The target is a sulfhydryl oxidase from Klosneuvirinae.

Target sequence: MRPEVWGPHAWIFLHSITMNYPDKPSNQDKKEMKDFFSSLKYVLPCDKCSKNLQKHMIKYPLTDNVLSSRDSLIRWLIDIHNEVNRDNNKPIYSYSTAKNKLENLYK

Starting minibinder: MSSSSSEEDERLARALIRMLRRAIEEVEDPEDAQIAEALLRGLQRALSSGDEEGAREYFAALIVFLFGDRPSSDWLNF

Predicted starting complex, target first:
């Protein structure tokens, strides 16, 4: 399946997860989120897409600080998304612009 | 038997399935929920049997089914 078919829906899924992440996460919440993002390598339908995502996750690691709040996790995924888009000559947006676009999408 | 790698793979698969199941729980139409659950079970079987192509196909089908009526933009492309 071509990335332009599944890609936008995958991003909608991923961003919805970070936007629903608890603002005061438990240790179990942090572990589940870390495992979830680590699992994507098994299911992304494009090897290039999977390797590119993993490359950016090394550059922007999913640290305890990132996992400490909903806002920090949302920022982290927006940074990852922008790096993926930069590599593909796609639009990138500031945190505030990207978050506003996402909030309008889910409301 | 590679217990470390196999145990990690099973843990990661469970985390993925749980997150997708949470998305399915938001589906209001019971017929749509049954379709999404069938796709999720297909994904779960593919992951447990090492069917890499099947896992990718079920994942793609499931996220398109769940989110296919959402607007897209250049920023959302993978």
């Amino acid at each position: 399946m071509r990335p332009e078919v599944w890609g936008p829906h995958a991003w909608i899924f991923l961003h919805s997860i970070t936007m629903n992440y608890p603002d005061k996460p438990s240790n179990q919440d942090k572990k589940e989120m870390k495992d979830f993002f680590s699992s994507l390598k098994y299911v992304l339908p494009c090897d290039k897409c999977s390797k590119n995502l993993q490359k950016h996750m090394i550059k922007y690691p999913l640290t305890d600080n990132v996992l400490s709040s909903r806002d920090s996790l949302i920022r982290w995924l927006i940074d990852i998304h922008n790096e993926v888009n930069r590599d593909n000559n796609k639009p990138i947006y500031s945190y505030s612009t990207a978050k506003n676009k996402l909030e309008n999408l889910y409301k | 038997m590679s217990s470390s790698s196999s145990e990690e793979d099973e843990r990661l698969a469970r985390a993925l399935i749980r997150m997708l199941r949470r998305a399915i729980e938001e589906v209001e139409d019971p017929e749509d929920a049954q379709i999404a659950e069938a796709l999720l079970r297909g994904l779960q079987r593919a992951l447990s049997s090492g069917d890499e192509e099947g896992a990718r196909e079920y994942f793609a089908a499931l996220i398109v089914f769940l989110f296919g009526d959402r607007p897209s933009s250049d920023w959302l492309n993978f």

All structures and changes in binding here are computed, not measured.

The first round, Leu16→Phe + Leu20→Tyr, alters binder helix 1, where Leu16 rests on target Phe36 and Val43, and Leu20 on target Phe13. How is predicted binding affected? Very negatively, so the starting design remains the incumbent. No reliable bound arrangement emerges. One or both rings may be too bulky for this hydrophobic patch.

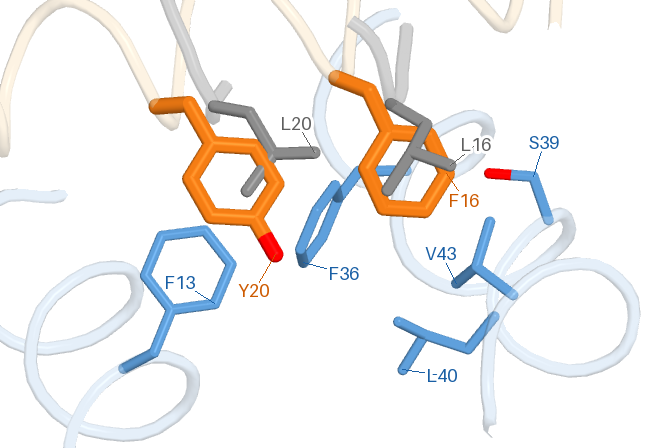
Leu16→Phe + Leu20→Tyr near target Phe13, Phe36 and Val43, with old side chains gray, new ones orange and target residues blue. Only one of the repeated predictions is pictured each time, with dashes for its possible hydrogen bonds; only those that persist from model to model count as bonds in the text.

Next comes Leu12→Ile + Arg56→Tyr + Phe67→Leu. Leu12 meets target Asp35, Ser38, Ser39 and Tyr42. In helix 3, Arg56 lies along target Val43 to Pro45 and salt-bridges Asp47, while Phe67 covers target His9, Ile12 and Phe13. Is predicted binding unchanged? Yes, roughly, and the incumbent stays. Ile12 and Leu67 in the binder keep their predecessors' packing. Tyr56 gives up the salt bridge but hydrogen-bonds to target Trp6 and the Met1 backbone, which may compensate.

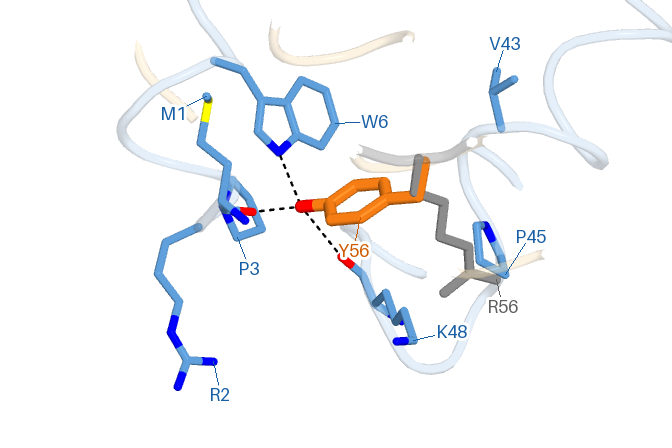
Arg56→Tyr near target Met1, Trp6, Val43 and Pro45.

Arg11→Pro + Leu16→Ile + Val64→Ser replaces a salt bridge to target Asp35, the leucine on target Phe36 and Val43, and a valine against target Trp6 and His9. Is this variant predicted to strengthen or weaken binding? To weaken it, so it is dropped. Pro11 makes no lasting contact and probably disturbs helix 1. Ile16 keeps its partners, while Ser64 hydrogen-bonds to target His9 but leaves Trp6. The blame cannot be apportioned.

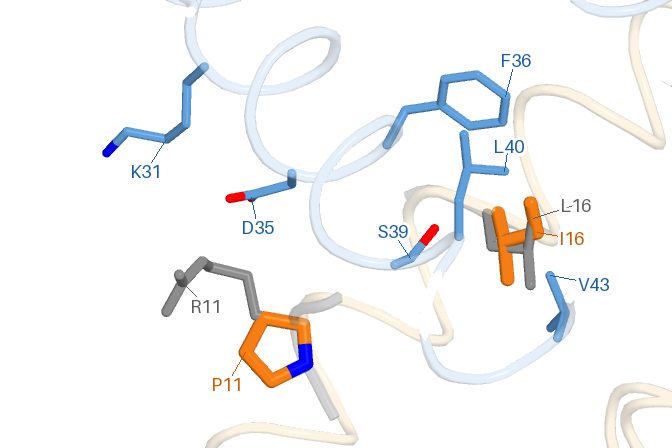
Leu16→Ile + Arg11→Pro near target Asp35, Phe36 and Val43.

In Arg18→Asn + Pro71→Trp, the outgoing arginine pairs with target Glu32, and the proline, in the binder's tail, touches target Leu105. What is the predicted consequence for binding? Essentially none, and the incumbent stands. Asn18 only grazes target Glu32, and Trp71 only brushes target Ile12 and Leu105. Neither original contact seems essential, and a big ring apparently adds little unless it finds somewhere to settle.

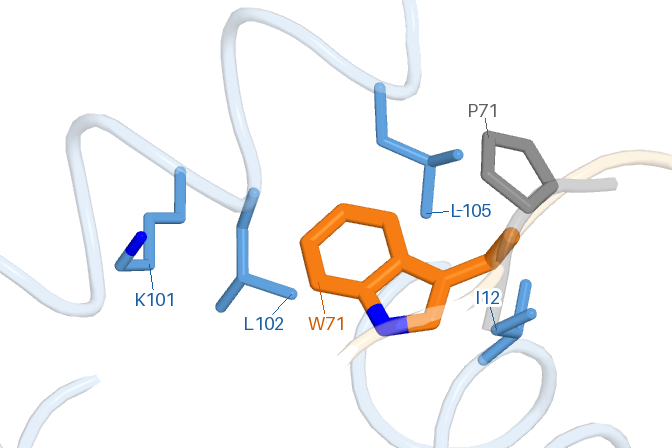
Pro71→Trp near target Ile12 and Leu105.

Arg22→Glu + Trp75→Phe changes another partner of target Glu32, along with a tail tryptophan that nestles among target His15, Ile78, His81, Tyr93, Ala98 and Leu102 and hydrogen-bonds to His81, Asn82 and Asn85. Do we lose predicted affinity? No, it is kept, and so is the incumbent. Glu22 has no steady partner. Phe75 loses the hydrogen bonds but retains most of the packing, suggesting that a ring in this pocket matters more.

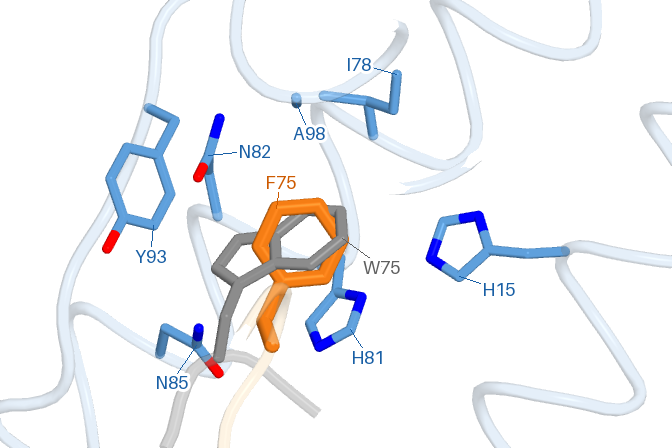
Trp75→Phe near target His15, His81, Asn82 and Tyr93.

Arg56→Glu + Phe59→Val acts on helix 3, where Arg56 bonds to target Asp47 and the Leu44 backbone, and Phe59 spans target Phe13 and Val43. How is predicted binding affected? It falls sharply, and both edits are discarded. Glu56 still packs but makes neither bond, and Val59 no longer reaches target Phe13. Since tyrosine at 56 is tolerated without the salt bridge, likelier causes are repulsion from target Asp47, the missing ring at 59, or both.

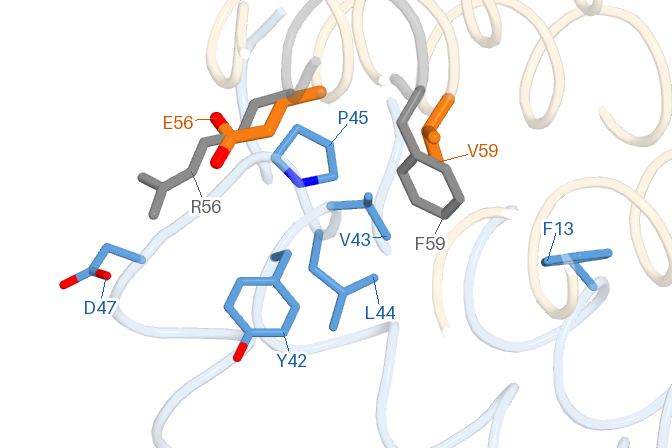
Arg56→Glu + Phe59→Val near target Phe13, Val43 and Asp47.

Phe59→Gly + Val64→Trp swaps the ring on target Phe13 and Val43 and the valine on target Trp6 and His9. Does this leave predicted binding unchanged? No, it goes down, and the incumbent holds. Gly59 hardly reaches target Val43, and Trp64, despite its size, keeps only target His9. Glycine probably leaves a hollow and loosens the helix, while tryptophan may not fit beside target Trp6.

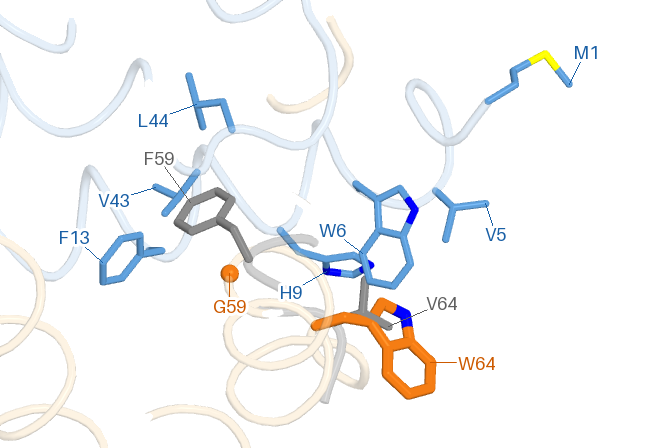
Val64→Trp + Phe59→Gly near target Trp6, His9, Phe13 and Val43.

With Leu16→Val + Ala55→Phe, the leucine on target Phe36 and Val43 shrinks, and a helix 3 alanine that skims target Tyr42 and Val43 grows. Is binding predicted to strengthen or weaken? To weaken, so neither edit is kept. Val16 has the same partners and Phe55 leans on target Val43, but binder Arg18 loses its salt bridge. Valine may fill the space less well, or the new ring may nudge the binder out of position.

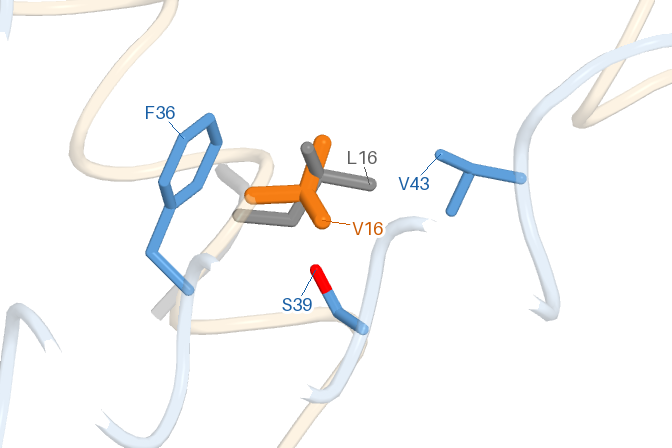
Leu16→Val near target Phe36, Ser39 and Val43.

Leu16→Lys + Asn77→Asp changes the same leucine, plus a tail asparagine in faint contact with target Pro8, Asn85 and Lys90. What follows for predicted binding? It is greatly reduced, and the incumbent remains. Asp77 stays marginal. Lys16 lies against target Phe36 and Val43, while binder Arg56 slips off target Val43 and Leu44. Burying a charge among hydrophobic side chains is the likely cost.

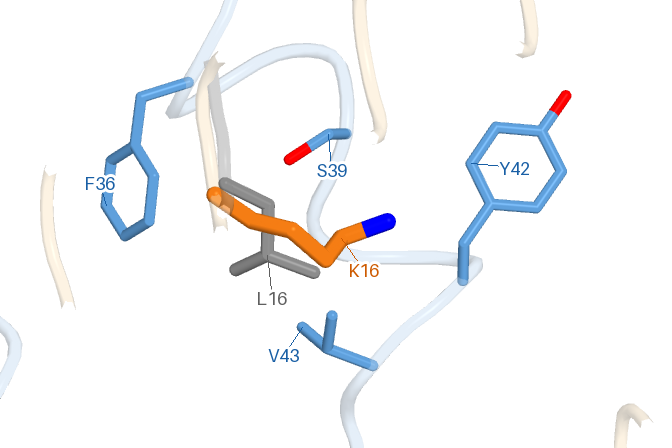
Leu16→Lys near target Phe36, Tyr42 and Val43.

Leu16→Trp + Leu20→Tyr returns to the leucines facing target Phe36, Val43 and Phe13. If we make these edits, do we lose predicted affinity? Yes, heavily, and the pair is set aside. Tyr20 stays on target Phe13, and Trp16 adds target Phe13, Leu40 and a hydrogen bond to Ser39. Yet binder Phe59 loses target Phe13, so crowding may outweigh the extra contacts. Both rounds with a ring at 16 include Tyr20, which could itself be responsible.

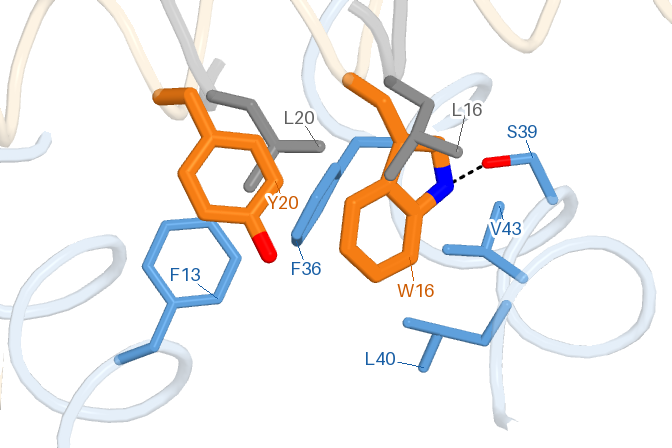
Leu16→Trp + Leu20→Tyr near target Phe13, Phe36, Ser39 and Leu40.

Arg22→Gln + Phe67→Met revisits the salt bridge to target Glu32 and the ring over target His9, Ile12 and Phe13. How is predicted binding affected? It isn't, really, and the incumbent stays. Gln22 finds no stable partner, while Met67 covers the same target residues as before. As with leucine earlier, a sizeable nonaromatic hydrophobe seems sufficient at 67.

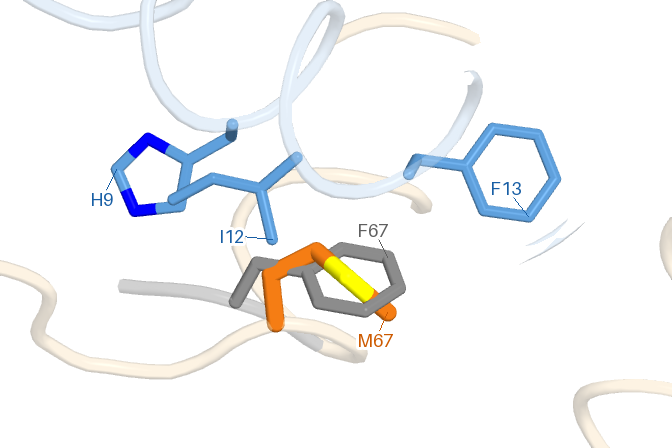
Phe67→Met near target His9, Ile12 and Phe13.

Ile63→Val + Trp75→Tyr trims a helix 3 residue on target His9, Ala10 and Phe13, and replaces the tryptophan in the pocket by target His81. Is predicted binding unchanged? Yes, near enough, so nothing is carried forward. Val63 keeps its partners. Tyr75 packs only against target His81, Tyr93 and Ala98, without the hydrogen bonds, again suggesting that a smaller ring will do.

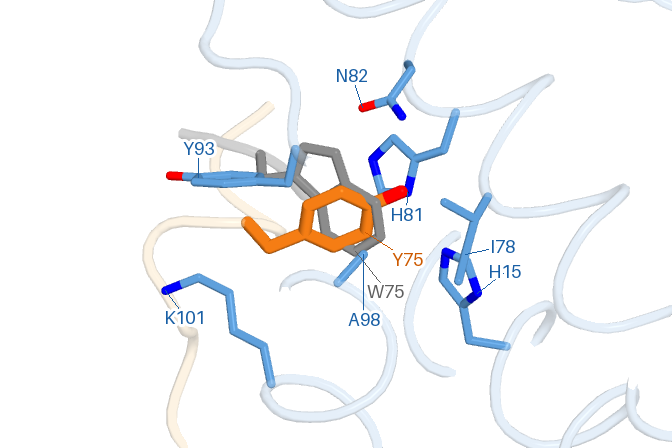
Trp75→Tyr near target His81, Tyr93 and Ala98.

Arg22→Thr + Glu26→Arg alters the end of helix 1, where Arg22 pairs with target Glu32 and Glu26 scarcely meets target Asn20. Is binding predicted to strengthen or weaken? Neither, and the incumbent stands. Thr22 makes no steady contact, and Arg26 stays peripheral. With glutamate, glutamine and threonine all tolerated at 22, that salt bridge looks dispensable, perhaps because water competes for it.

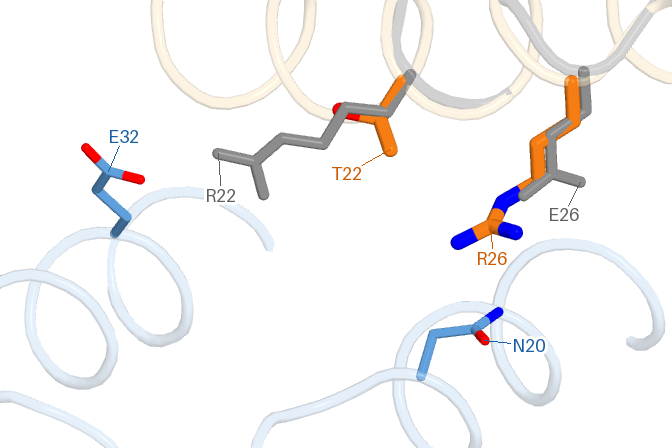
Arg22→Thr + Glu26→Arg near target Asn20 and Glu32.

In Asp9→Lys + Val64→Ile, the old aspartate packs against and hydrogen-bonds to target Tyr42, and the valine touches target Trp6 and His9. What is the predicted consequence for binding? It is enhanced, and this variant becomes the incumbent. Lys9 keeps the packing without the hydrogen bond. Ile64 holds both partners and also reaches target Val5. A slightly longer hydrophobe plausibly fits where serine and tryptophan each lose target Trp6, though Lys9 may share the credit.

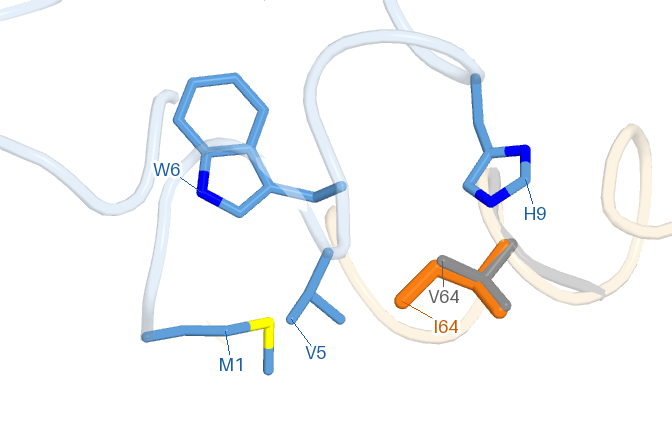
Val64→Ile near target Val5, Trp6 and His9.

Ala13→Ser + Met19→Gln + Asp74→Asn is made on that new incumbent. In helix 1, Ala13 has no regular target contact and Met19 lies on target Ile17, Met33 and Phe36; in the tail, Asp74 touches target Pro91. Do we lose predicted affinity? No, we gain it, and these edits are carried forward too. Ser13 remains unengaged, Gln19 loses target Met33, and Asn74 stays on target Pro91. Binder Leu76 gains a backbone hydrogen bond to target Trp11, but the contacts do not clearly explain the gain.

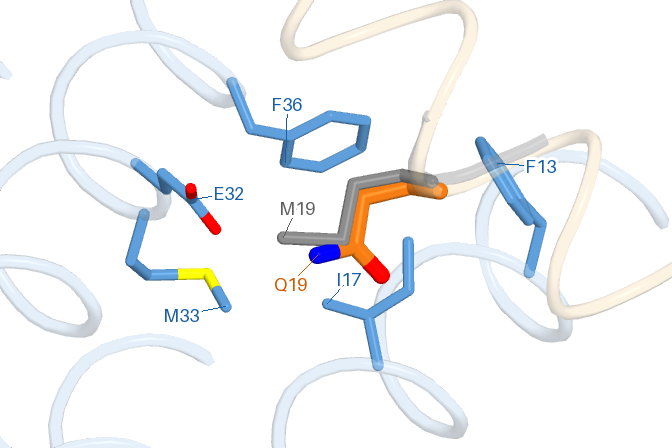
Met19→Gln near target Ile17, Met33 and Phe36.

Ser48→Gly + Phe59→Trp + Ile63→Val changes a helix 2 serine with no lasting target contact, the ring on target Phe13 and Val43, and the isoleucine on target His9, Ala10 and Phe13. How is predicted binding affected? Hardly at all, so the incumbent is retained. Gly48 stays out of contact. Trp59 spreads onto target Trp6, Ala10, Leu44 and Pro45, while Val63 keeps only target Phe13. The gain and loss may cancel.

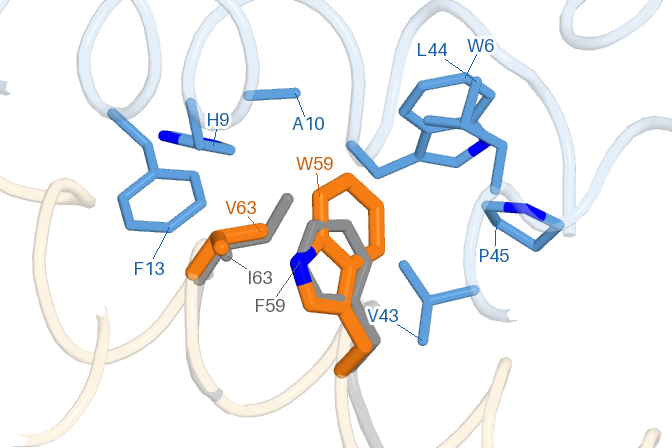
Phe59→Trp + Ile63→Val near target Trp6, Ala10, Phe13 and Pro45.

The best design overall carries Asp9→Lys + Ala13→Ser + Met19→Gln + Val64→Ile + Asp74→Asn. It is predicted to bind far better than the start, with a confidently modelled interface.

Final sequence: MSSSSSEEKERLSRALIRQLRRAIEEVEDPEDAQIAEALLRGLQRALSSGDEEGAREYFAALIIFLFGDRPSSNWLNF

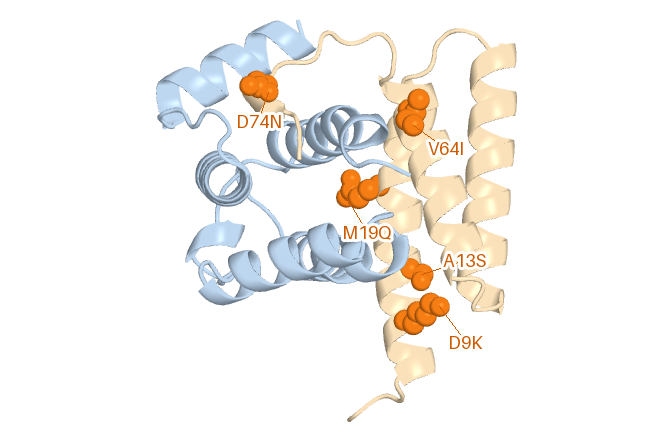
The whole final complex, with the target pale blue, the binder pale orange and side chains that differ from the start as orange spheres.

The predictions favor a hydrophobic core over target Phe13, Phe36 and Val43, built from binder leucines at 16 and 20 and a large aromatic at 59. Beside it, toward target Val5, Trp6, His9 and Ile12, they favor isoleucine at binder position 64, with isoleucine or valine at 63 and a sizeable hydrophobe at 67. The tail's pocket by target His81 and Tyr93 accepts every aromatic tried at 75. Arginine or tyrosine suits 56, whereas the salt bridges from binder positions 18 and 22 appear individually optional.

Because edits come in groups, the warnings are inferences. The predictions argue against replacing binder Leu16, especially with a charge or with a ring alongside Tyr20, and against shrinking 59. They also discourage an acid facing target Asp47, proline within helix 1, and serine or tryptophan at 64. Against this target, a close fit appears to matter more than added bulk.